A binder for this Bacteroidota cytochrome c faces a chemical problem: a surface of short helices and loops on which charged, polar and aromatic groups lie side by side. Covering the nonpolar parts is favorable, but any polar group stripped of water in the process needs a new partner. Here an antibody Fv is varied against that surface. All structures and binding effects described below are computed, and none is measured.

The target sequence is: MISACQKNESTTKTPFTNAAVKSIFDSKCASCHAASGSSSGEWFYDPTDYNTSIKNSIHDIYETVYVKKSMPQGTSLSASDLQAFKSWYDAGYPSN

The starting Fv is: VH: QVQLVQSGAEVKKPGASVKVSCKASGYASQYLSTHWVRQAPGQGLEWIGKIDTQDGTTHFNQKFEDRATLTVDRSTSTVYMELSSLRSEDTAVYYCAKSGFGKIRYWGQGTTVTVSS VL: DIQMTQSPSSLSASVGDRVTITCRTSGNVRNRLAWYQQKPGKAPKLLIYNARFLKDAVPSRFSGSGSGTDYTLTISSLQPEDFATYYCQHYISPPLTFGGGTKVEIK

Modelled complex:
Amino acid sequence: MISACQKNESTTKTPFTNAAVKSIFDSKCASCHAASGSSSGEWFYDPTDYNTSIKNSIHDIYETVYVKKSMPQGTSLSASDLQAFKSWYDAGYPSN
Amino acid sequence: QVQLVQSGAEVKKPGASVKVSCKASGYASQYLSTHWVRQAPGQGLEWIGKIDTQDGTTHFNQKFEDRATLTVDRSTSTVYMELSSLRSEDTAVYYCAKSGFGKIRYWGQGTTVTVSS
Amino acid sequence: DIQMTQSPSSLSASVGDRVTITCRTSGNVRNRLAWYQQKPGKAPKLLIYNARFLKDAVPSRFSGSGSGTDYTLTISSLQPEDFATYYCQHYISPPLTFGGGTKVEIK
């Protein structure tokens, strides 16, 4: 076993690929929360690292998007997108 | 994940300045806002201030505003805290930290600054 | 500025005890409140954010509650590894002040 050479468990990334909500994140969150986005200092959207980007902040994301509806700024999610988002959150926000 | 590595311990005389570095690596570390927190021996945590690494905007605890300077070198993902006009009560461990949604999530290892006359 | 009054400043308890730590704020922080654990010689670790949510991998014996100006951290069954100092912090607006800390000692 080569586990003594490196600490692999902490460096493995899980991609965010969930079919119900990924397009919502890409179309509504990425322009402000990725590289070059004005709000990336608050939260950085990185779909290549589900645990660090989405899971670690999921309750903040849910509160701002669904509960307060303060995000995304300057636009709104459709009723069907909000329902998909809530259903995904209630199901345990799976990465896929 | 985010790793924050700070510069080494410093020993200073009263009236001097100290500059502590904080190099970040990993997930979005170059974009997340950086906070500085100190802890004097046997004492609690004290928030010094923060810098938004995207645009350099700073906020300070009023106690430090006249003596603390926060800067960022985005090319090296390094934030610096400089504290001037040091006094013996500035003896503390100084932490850098990175926040998400306003709360601190990632901490550096700490830098001990000793100010002795 | 919002002042944070944390109590008690220290306590001693036995393994298995229920431990309660309170944090009172001078203004409404609207659940923008975190709890940190710090062990000697180590940086603090985030336990609870937004008053009530556990950070991933934090044991379920930790819980947070409260609202407005009164917040509580509870350890339902104290374990030997819970010996530490606990801090509350608000993050509603700068400056992001900490409570004075609560040192928890295991008898």

Numbering runs sequentially along each chain, not by an antibody scheme. Binder residues carry the prefix VH or VL, and unprefixed residues belong to the target. Each mutant is made from, and compared with, the best design so far, called the parent.

## Mutant 1

The substitutions are VH A28→G in CDR-H1, VH Y106→F in CDR-H3 and VL K55→N in CDR-L2. The starting Fv has no reliable docked position, so the old residues have no assignable contacts. The mutant is predicted to outperform it and becomes the parent. VH G28 grazes F44, VH F106 grazes T52, and VL N55 grazes N56, contacts too light to explain the gain.

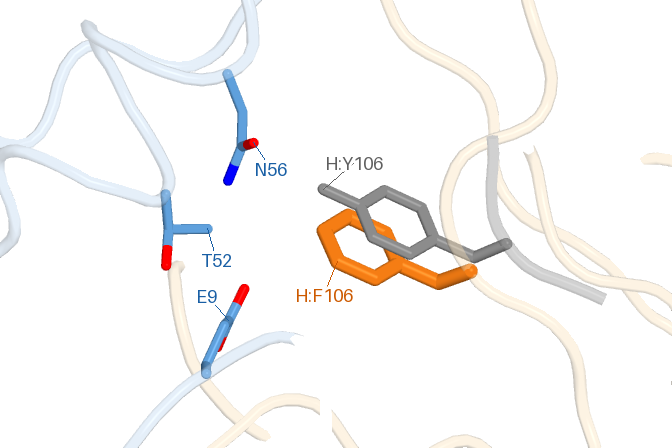
VH Y106→F is shown near target T52 and N56, with the old side chain gray, the new one orange and target residues blue. Throughout, dashed lines are the polar contacts of just the one model drawn; a bond that most other predictions lack is treated as absent in the text.

## Mutant 2

VH Y31→G in CDR-H1 removes a ring lying against A35 and F44. VH F101→S in CDR-H3 removes one that contacts W43, S57, D60 and I61, at a residue hydrogen-bonded to E42 backbone to backbone. Predicted binding is far worse, and no dependable complex emerges. Losing two rings probably leaves too little nonpolar contact.

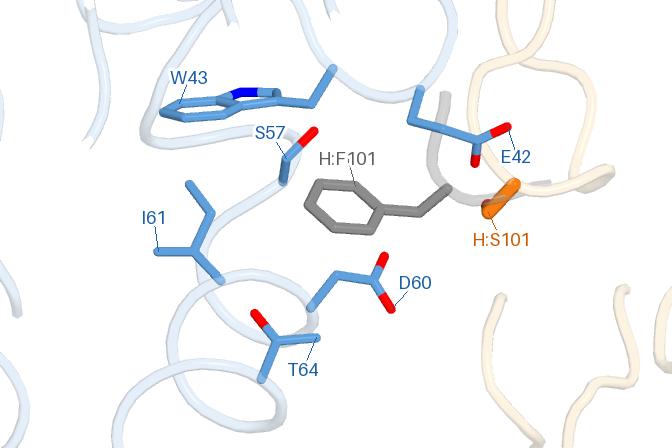
VH F101→S, overlaid on the parent's pose, is shown with target E42, W43, S57, D60 and I61.

## Mutant 3

VH R105→K changes a CDR-H3 residue that hydrogen-bonds to the T52 backbone, and VL D56→N neutralizes a CDR-L2 residue that forms a salt bridge with K55. Modelled affinity probably sinks below the parent's, and the docking becomes uncertain. Although both changes are conservative, lysine has less reach than arginine and asparagine cannot form an ion pair, so either could be responsible.

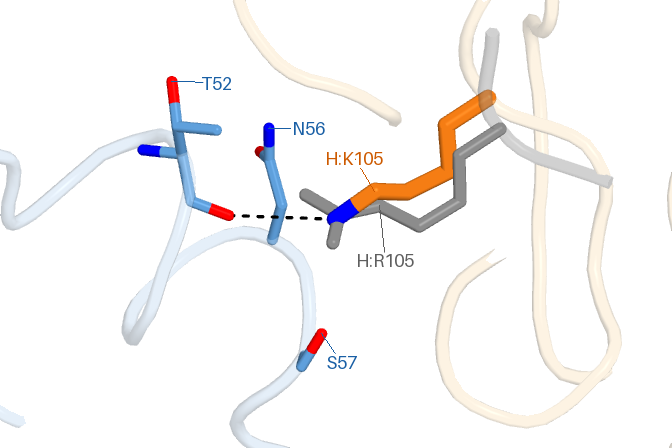
VH R105→K is shown with target T52, N56 and S57.

## Mutant 4

VH R105→Y replaces the same partner of the T52 backbone, while VL N50→V in CDR-L2 gives up a hydrogen bond to D60. Once these are introduced, the Fv is predicted to bind more tightly, and it becomes the parent. VH Y105 rests on N56, and VL V50 on H59 and D60. Elsewhere, VH L32 gains contact with F44, VH K50 a salt bridge with E42, and VH K103 a hydrogen bond to S57. The two new side chains may seat the whole Fv better against the helical surface.

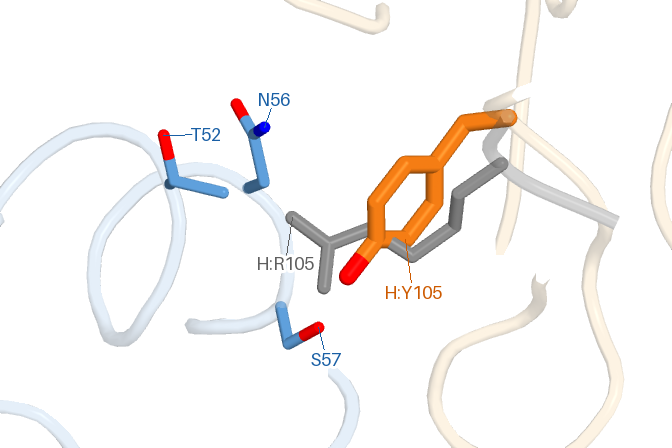
VH R105→Y is shown with target T52, N56 and S57.

## Mutant 5

VH Y27→L replaces a CDR-H1 tyrosine that hydrogen-bonds to the F44 backbone and lies against F44, D46, T52 and S53. VH S99→R enlarges a CDR-H3 residue that just reaches E42. The pair greatly weakens predicted binding and leaves no settled pose. Leucine lacks the ring and hydroxyl, and arginine may be too large despite the nearby acid.

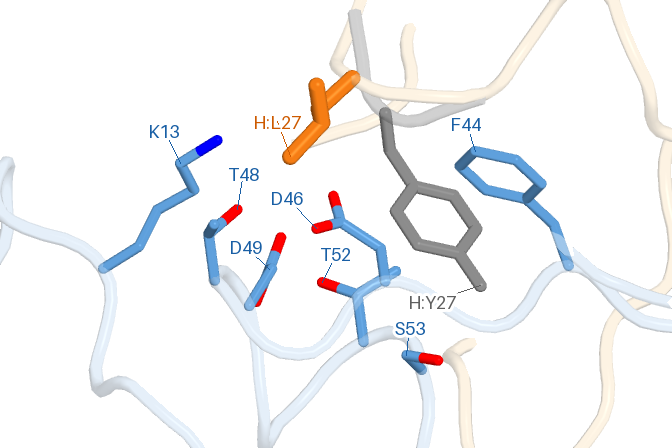
VH Y27→L, overlaid on the parent's pose, is shown with target F44, D46, T52 and S53.

## Mutant 6

VH L32→F enlarges a CDR-H1 residue nestled against W43 and F44. VH G102→L adds a side chain at a CDR-H3 position with no persistent contact. The mutant is modelled as a much worse binder and cannot be placed reliably. A rigid ring may not fit the leucine's space, or the loop may need glycine's flexibility.

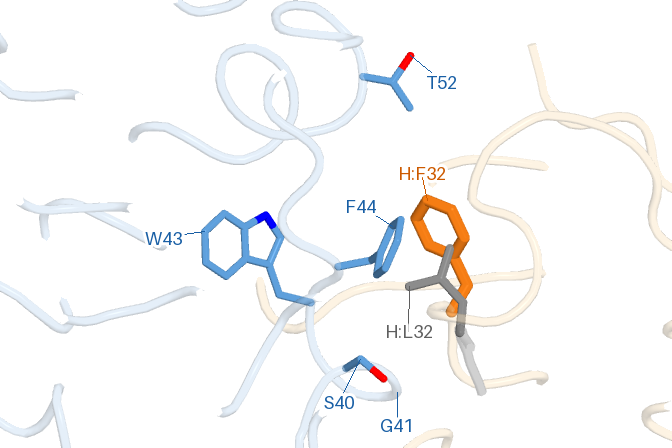
VH L32→F, overlaid on the parent's pose, is shown with target G41, W43 and F44.

## Mutant 7

VH Y31→W enlarges a residue that contacts A35, S40 and F44 and shares a backbone hydrogen bond with G41. VL Y91→F in CDR-L3 removes the hydroxyl from a tyrosine that lies against D60 and hydrogen-bonds to it. Predicted binding falls far short of the parent's, with no trustworthy pose. The indole may crowd the target loop, and D60 may be left short of a donor.

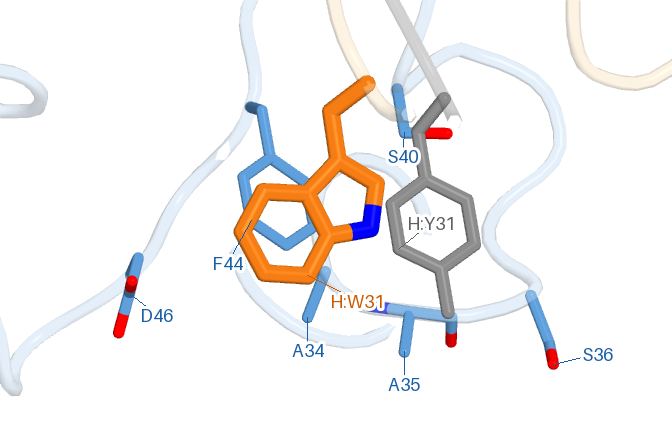
VH Y31→W, overlaid on the parent's pose, is shown with target A35, S40 and F44.

## Mutant 8

VL Y49→Q replaces a framework tyrosine that hydrogen-bonds to the backbone of N56 and I58 and covers S57, H59 and D60. VL Y91→K replaces the tyrosine bonded to D60. The computed result is much worse, with no clear docking. Lysine could in principle pair with D60, but two flexible chains probably substitute poorly for two rings.

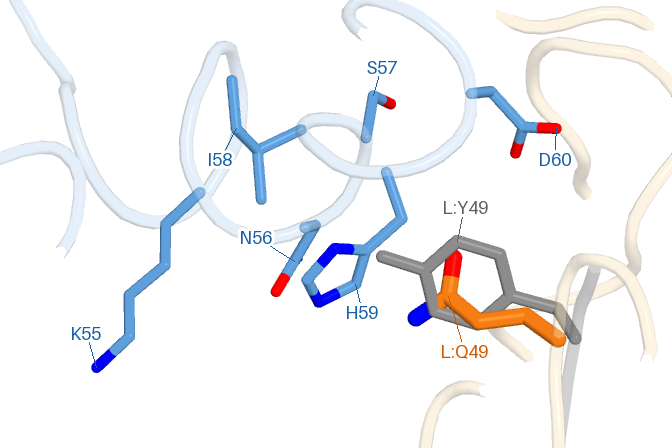
VL Y49→Q is shown with target N56, S57, I58, H59 and D60.

## Mutant 9

VH Q54→N shortens a CDR-H2 residue that hydrogen-bonds to S40 and the G37 backbone. VH G100→P changes a CDR-H3 residue that brushes E42, S57 and D60. Predicted affinity probably rises above the parent's, and this mutant takes its place. VH N54 keeps only the S40 bond, and VH P100 adds a light touch on W43. New hydrogen bonds join VH Y105 to N56 and, through backbone, VL R30 to K68. Proline may stiffen the loop in a useful shape, although its effect is not isolated.

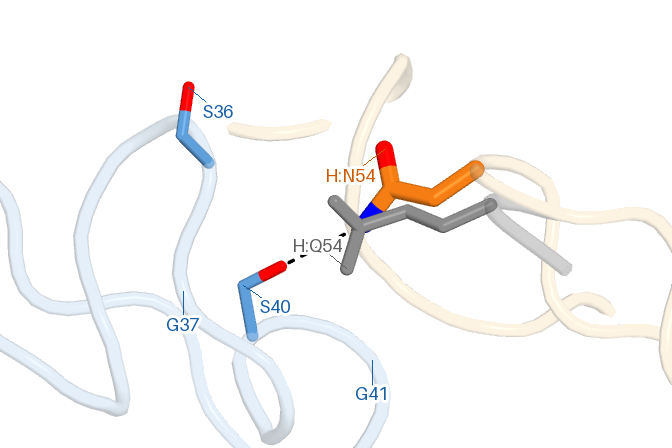
VH Q54→N is shown with target G37 and S40.

## Mutant 10

In CDR-L2, VL V50→R replaces a valine resting on H59, D60 and E63, and VL R52→W changes a residue with no lasting contact. With both introduced, the Fv becomes a much weaker binder in the model. VL R50 keeps the valine's contacts and adds a salt bridge with E63, VL W52 finds no steady partner, and the bond from VL R30 to K68 disappears. The ion pair may not repay the cost of desolvating and accommodating arginine.

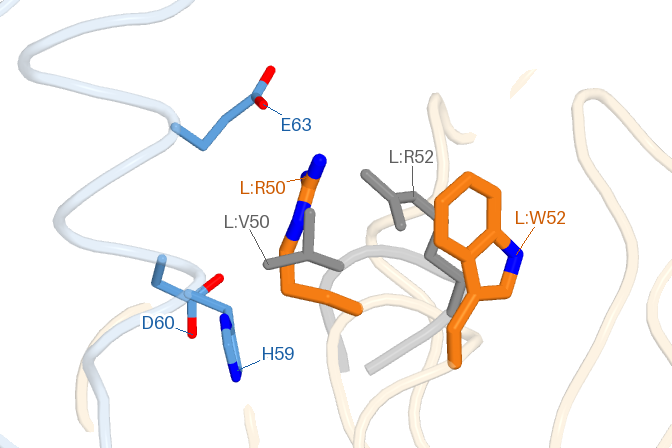
VL V50→R and VL R52→W are shown with target H59, D60 and E63.

## Mutant 11

VH Y27→V, VH F101→K and VL Y91→N replace the rings on the F44 region, the W43 and I61 patch, and D60, respectively. Together they sharply weaken predicted binding, and no reliable complex remains. Three anchors change at once, and a charge on the nonpolar patch may add to the cost.

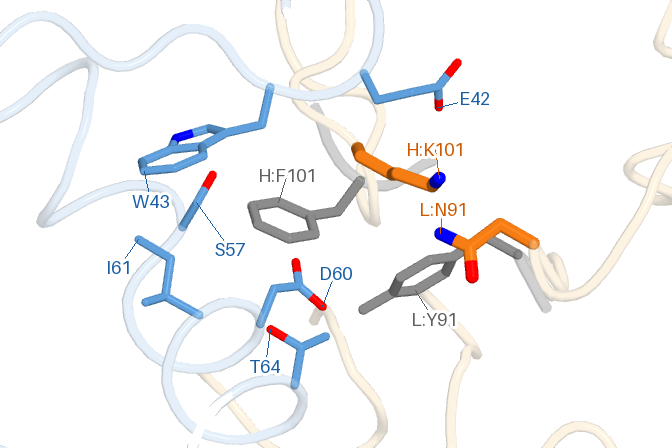
VH F101→K and VL Y91→N, overlaid on the parent's pose, are shown with target W43, D60 and I61.

## Mutant 12

VH Y31→T replaces the ring against A35 and F44. VL Y49→A removes the ring covering S57, H59 and D60, which in this parent hydrogen-bonds to the backbone of N56, I58 and H59. The mutant is predicted to bind about as well as the parent, which is retained. VH T31 contacts S40 and F44, while VL A49 only skims D60. The contacts do not explain why so much can be lost, but neither tyrosine appears essential.

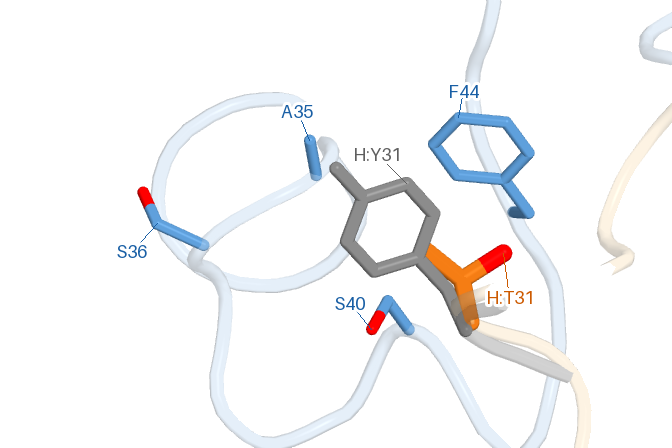
VH Y31→T is shown with target A35, S40 and F44.

## Mutant 13

VH S99→D introduces an acid where serine grazes E42, and VL Y91→F again removes the hydroxyl bonded to D60. Modelled binding greatly underperforms the parent's, and the pose is unresolved. Repulsion from E42 is plausible, but both mutants with VL F91 fare badly, which also points to the hydroxyl.

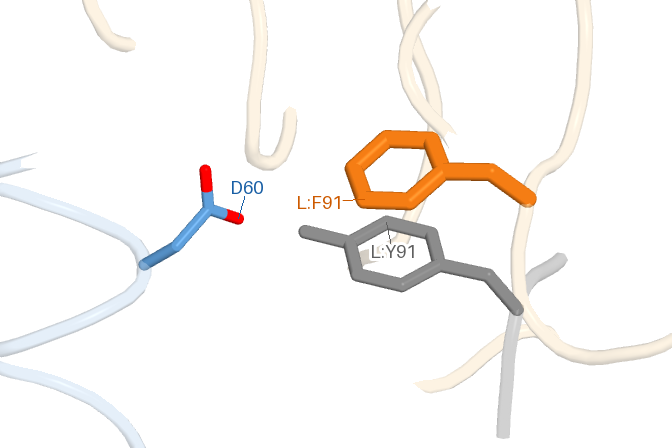
VL Y91→F is shown with target D60.

## Mutant 14

VH F101→M replaces the ring on W43, S57, D60 and I61, and VL Y49→R replaces the tyrosine lying along S57, H59 and D60. The computed comparison is far worse. VH M101 keeps the old contacts, but VL R49 merely brushes K55, N56, H59 and D60. VH Y31 gains contact with S40, and VL R30 loses its bond to K68. Since alanine is tolerated at VL 49, an ill-fitting charge may cost more there than the missing ring.

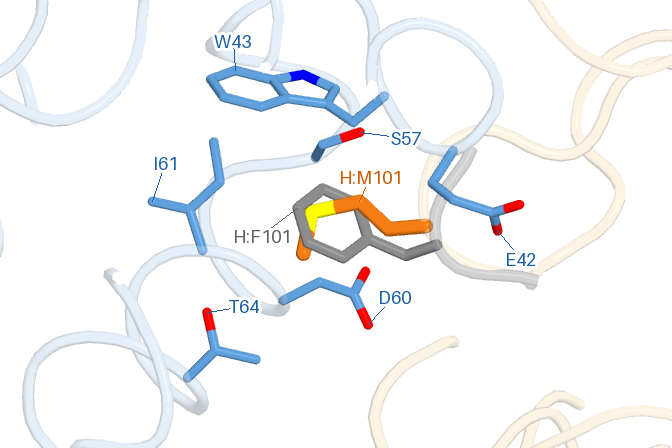
VH F101→M is shown with target E42, W43, S57, D60 and I61.

## Mutant 15

VH F101→M replaces the same ring, now alongside VL D56→Q, where the aspartate only lightly touches K55 in this parent. Predicted affinity probably drops below the parent's. Methionine again keeps the contacts, and VL Q56 lies against K55 and hydrogen-bonds to N56. VH Y31 and VH K103 also pack against S40 and S57, respectively. These gains leave the decline unexplained, though methionine may fit less snugly than a flat ring, or the lost negative charge may matter.

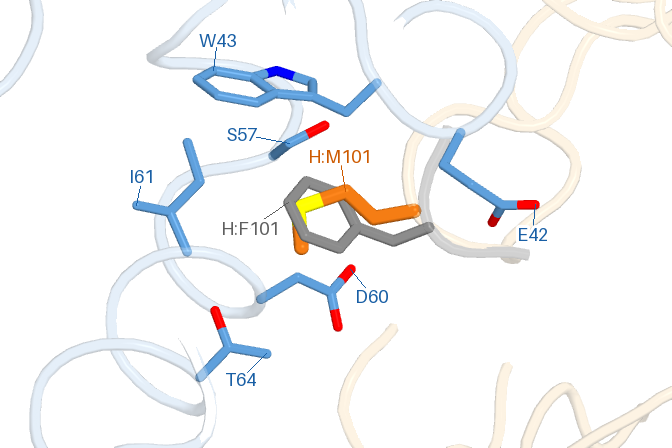
VH F101→M is shown with target W43, D60, I61 and T64.

## Mutant 16

VH P100→M replaces the proline skimming E42, W43, S57 and D60, and VH F101→W enlarges the neighboring ring on W43, S57, D60 and I61. The Fv is then expected to be a weaker binder. VH M100 makes only glancing contacts, while VH W101 reaches T64 but leaves S57. Packing of VH L32 on F44 and VL Y91 on D60 is lost, as is the bond from VL R30 to K68. A bulkier, looser loop may displace the rest of the interface.

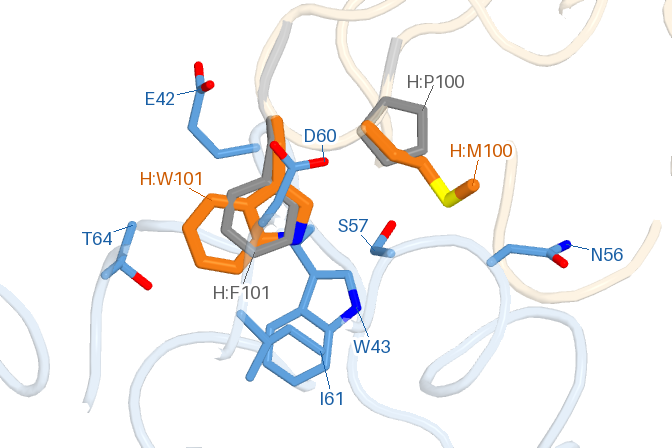
VH P100→M and VH F101→W are shown with target W43, S57, D60, I61 and T64.

## Mutant 17

VH F101→I puts a branched chain in place of the ring on W43 and I61, and VL Y49→N shortens the residue covering S57, H59 and D60. The pair severely weakens modelled binding, leaving no credible docking. Hydrophobicity alone may not suffice at VH 101, and asparagine may bury an unpaired amide at VL 49.

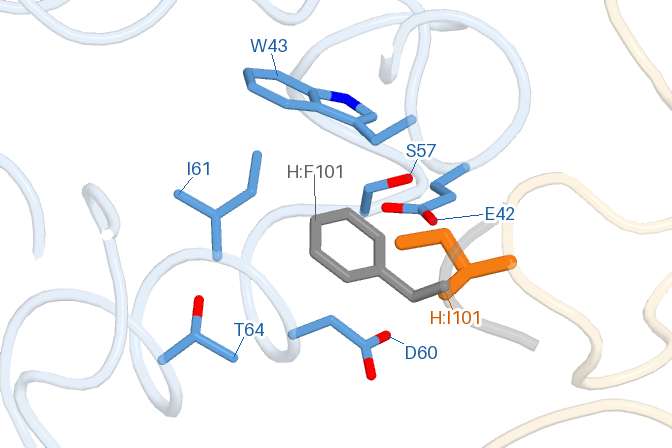
VH F101→I is shown with target W43, S57, D60 and I61.

## Mutant 18

VH L32→H replaces the leucine against W43 and F44, and VL F53→N replaces a CDR-L2 ring resting on H59. The mutant is predicted to be a far worse binder and has no dependable pose. Both changes make a nonpolar contact polar, which probably reduces the benefit of burying it.

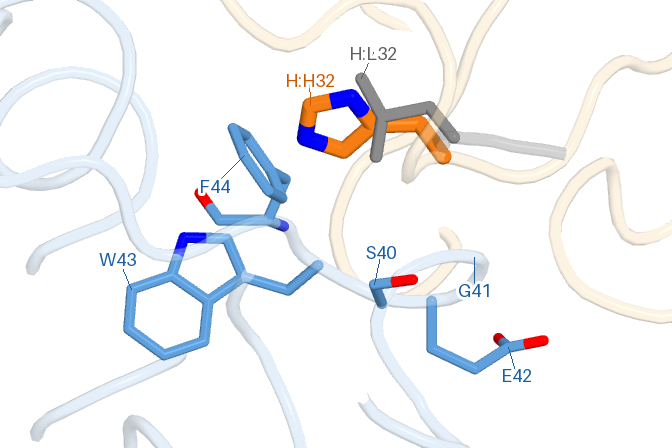
VH L32→H, overlaid on the parent's pose, is shown with target G41, W43 and F44.

## The resulting design

Mutant 9 is the best design overall. It carries VH A28→G, Q54→N, G100→P, R105→Y and Y106→F, together with VL N50→V and K55→N. It is predicted to bind far better than the starting Fv, with moderate confidence in the modelled interface.

Its sequence is: VH: QVQLVQSGAEVKKPGASVKVSCKASGYGSQYLSTHWVRQAPGQGLEWIGKIDTNDGTTHFNQKFEDRATLTVDRSTSTVYMELSSLRSEDTAVYYCAKSPFGKIYFWGQGTTVTVSS VL: DIQMTQSPSSLSASVGDRVTITCRTSGNVRNRLAWYQQKPGKAPKLLIYVARFLNDAVPSRFSGSGSGTDYTLTISSLQPEDFATYYCQHYISPPLTFGGGTKVEIK

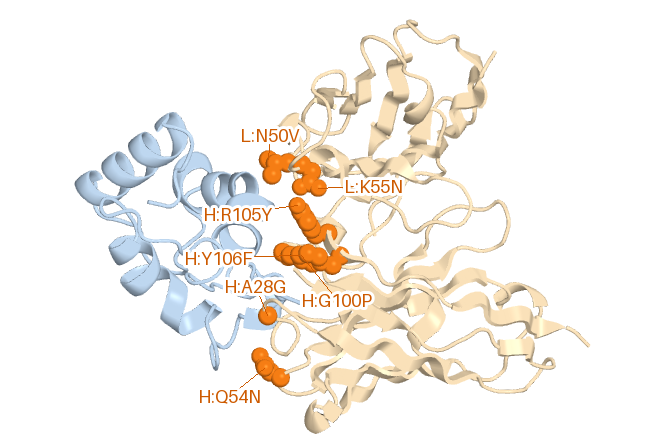
The final complex is shown with the target pale blue, the binder pale orange and the side chains that differ from the start as orange spheres.

## What the target asks of a binder

Because substitutions always come in groups, preferences at single positions are inferences. The predictions favor nonpolar cover for W43, F44 and I61, supplied by tyrosine at VH 27, leucine at VH 32 and phenylalanine at VH 101. On the helical face, they favor tyrosine at VH 105 against N56, with valine at VL 50 and phenylalanine at VL 53 against H59. Proline at VH 100 and glycine at VH 102 may hold CDR-H3 in shape.

The target's acids are best met by well-placed partners: VL Y91 and VH K103 for D60, and VH K50 for E42. Hydrogen bonds from VH S33 to G41, VH N54 to S40 and VL R30 to K68 complete the edges, although VL R32 remains near the like charge of K68. VH 31 and VL 49 tolerate threonine and alanine together, despite the many contacts of their tyrosines.

The predictions disfavor replacing VH F101 or VL Y91, putting polar groups at the nonpolar contacts, adding bulk at VH 31 or VH 32, and placing a charge at VH 99, VL 49 or VL 50. An extra salt bridge or hydrogen bond does not by itself ensure tighter predicted binding.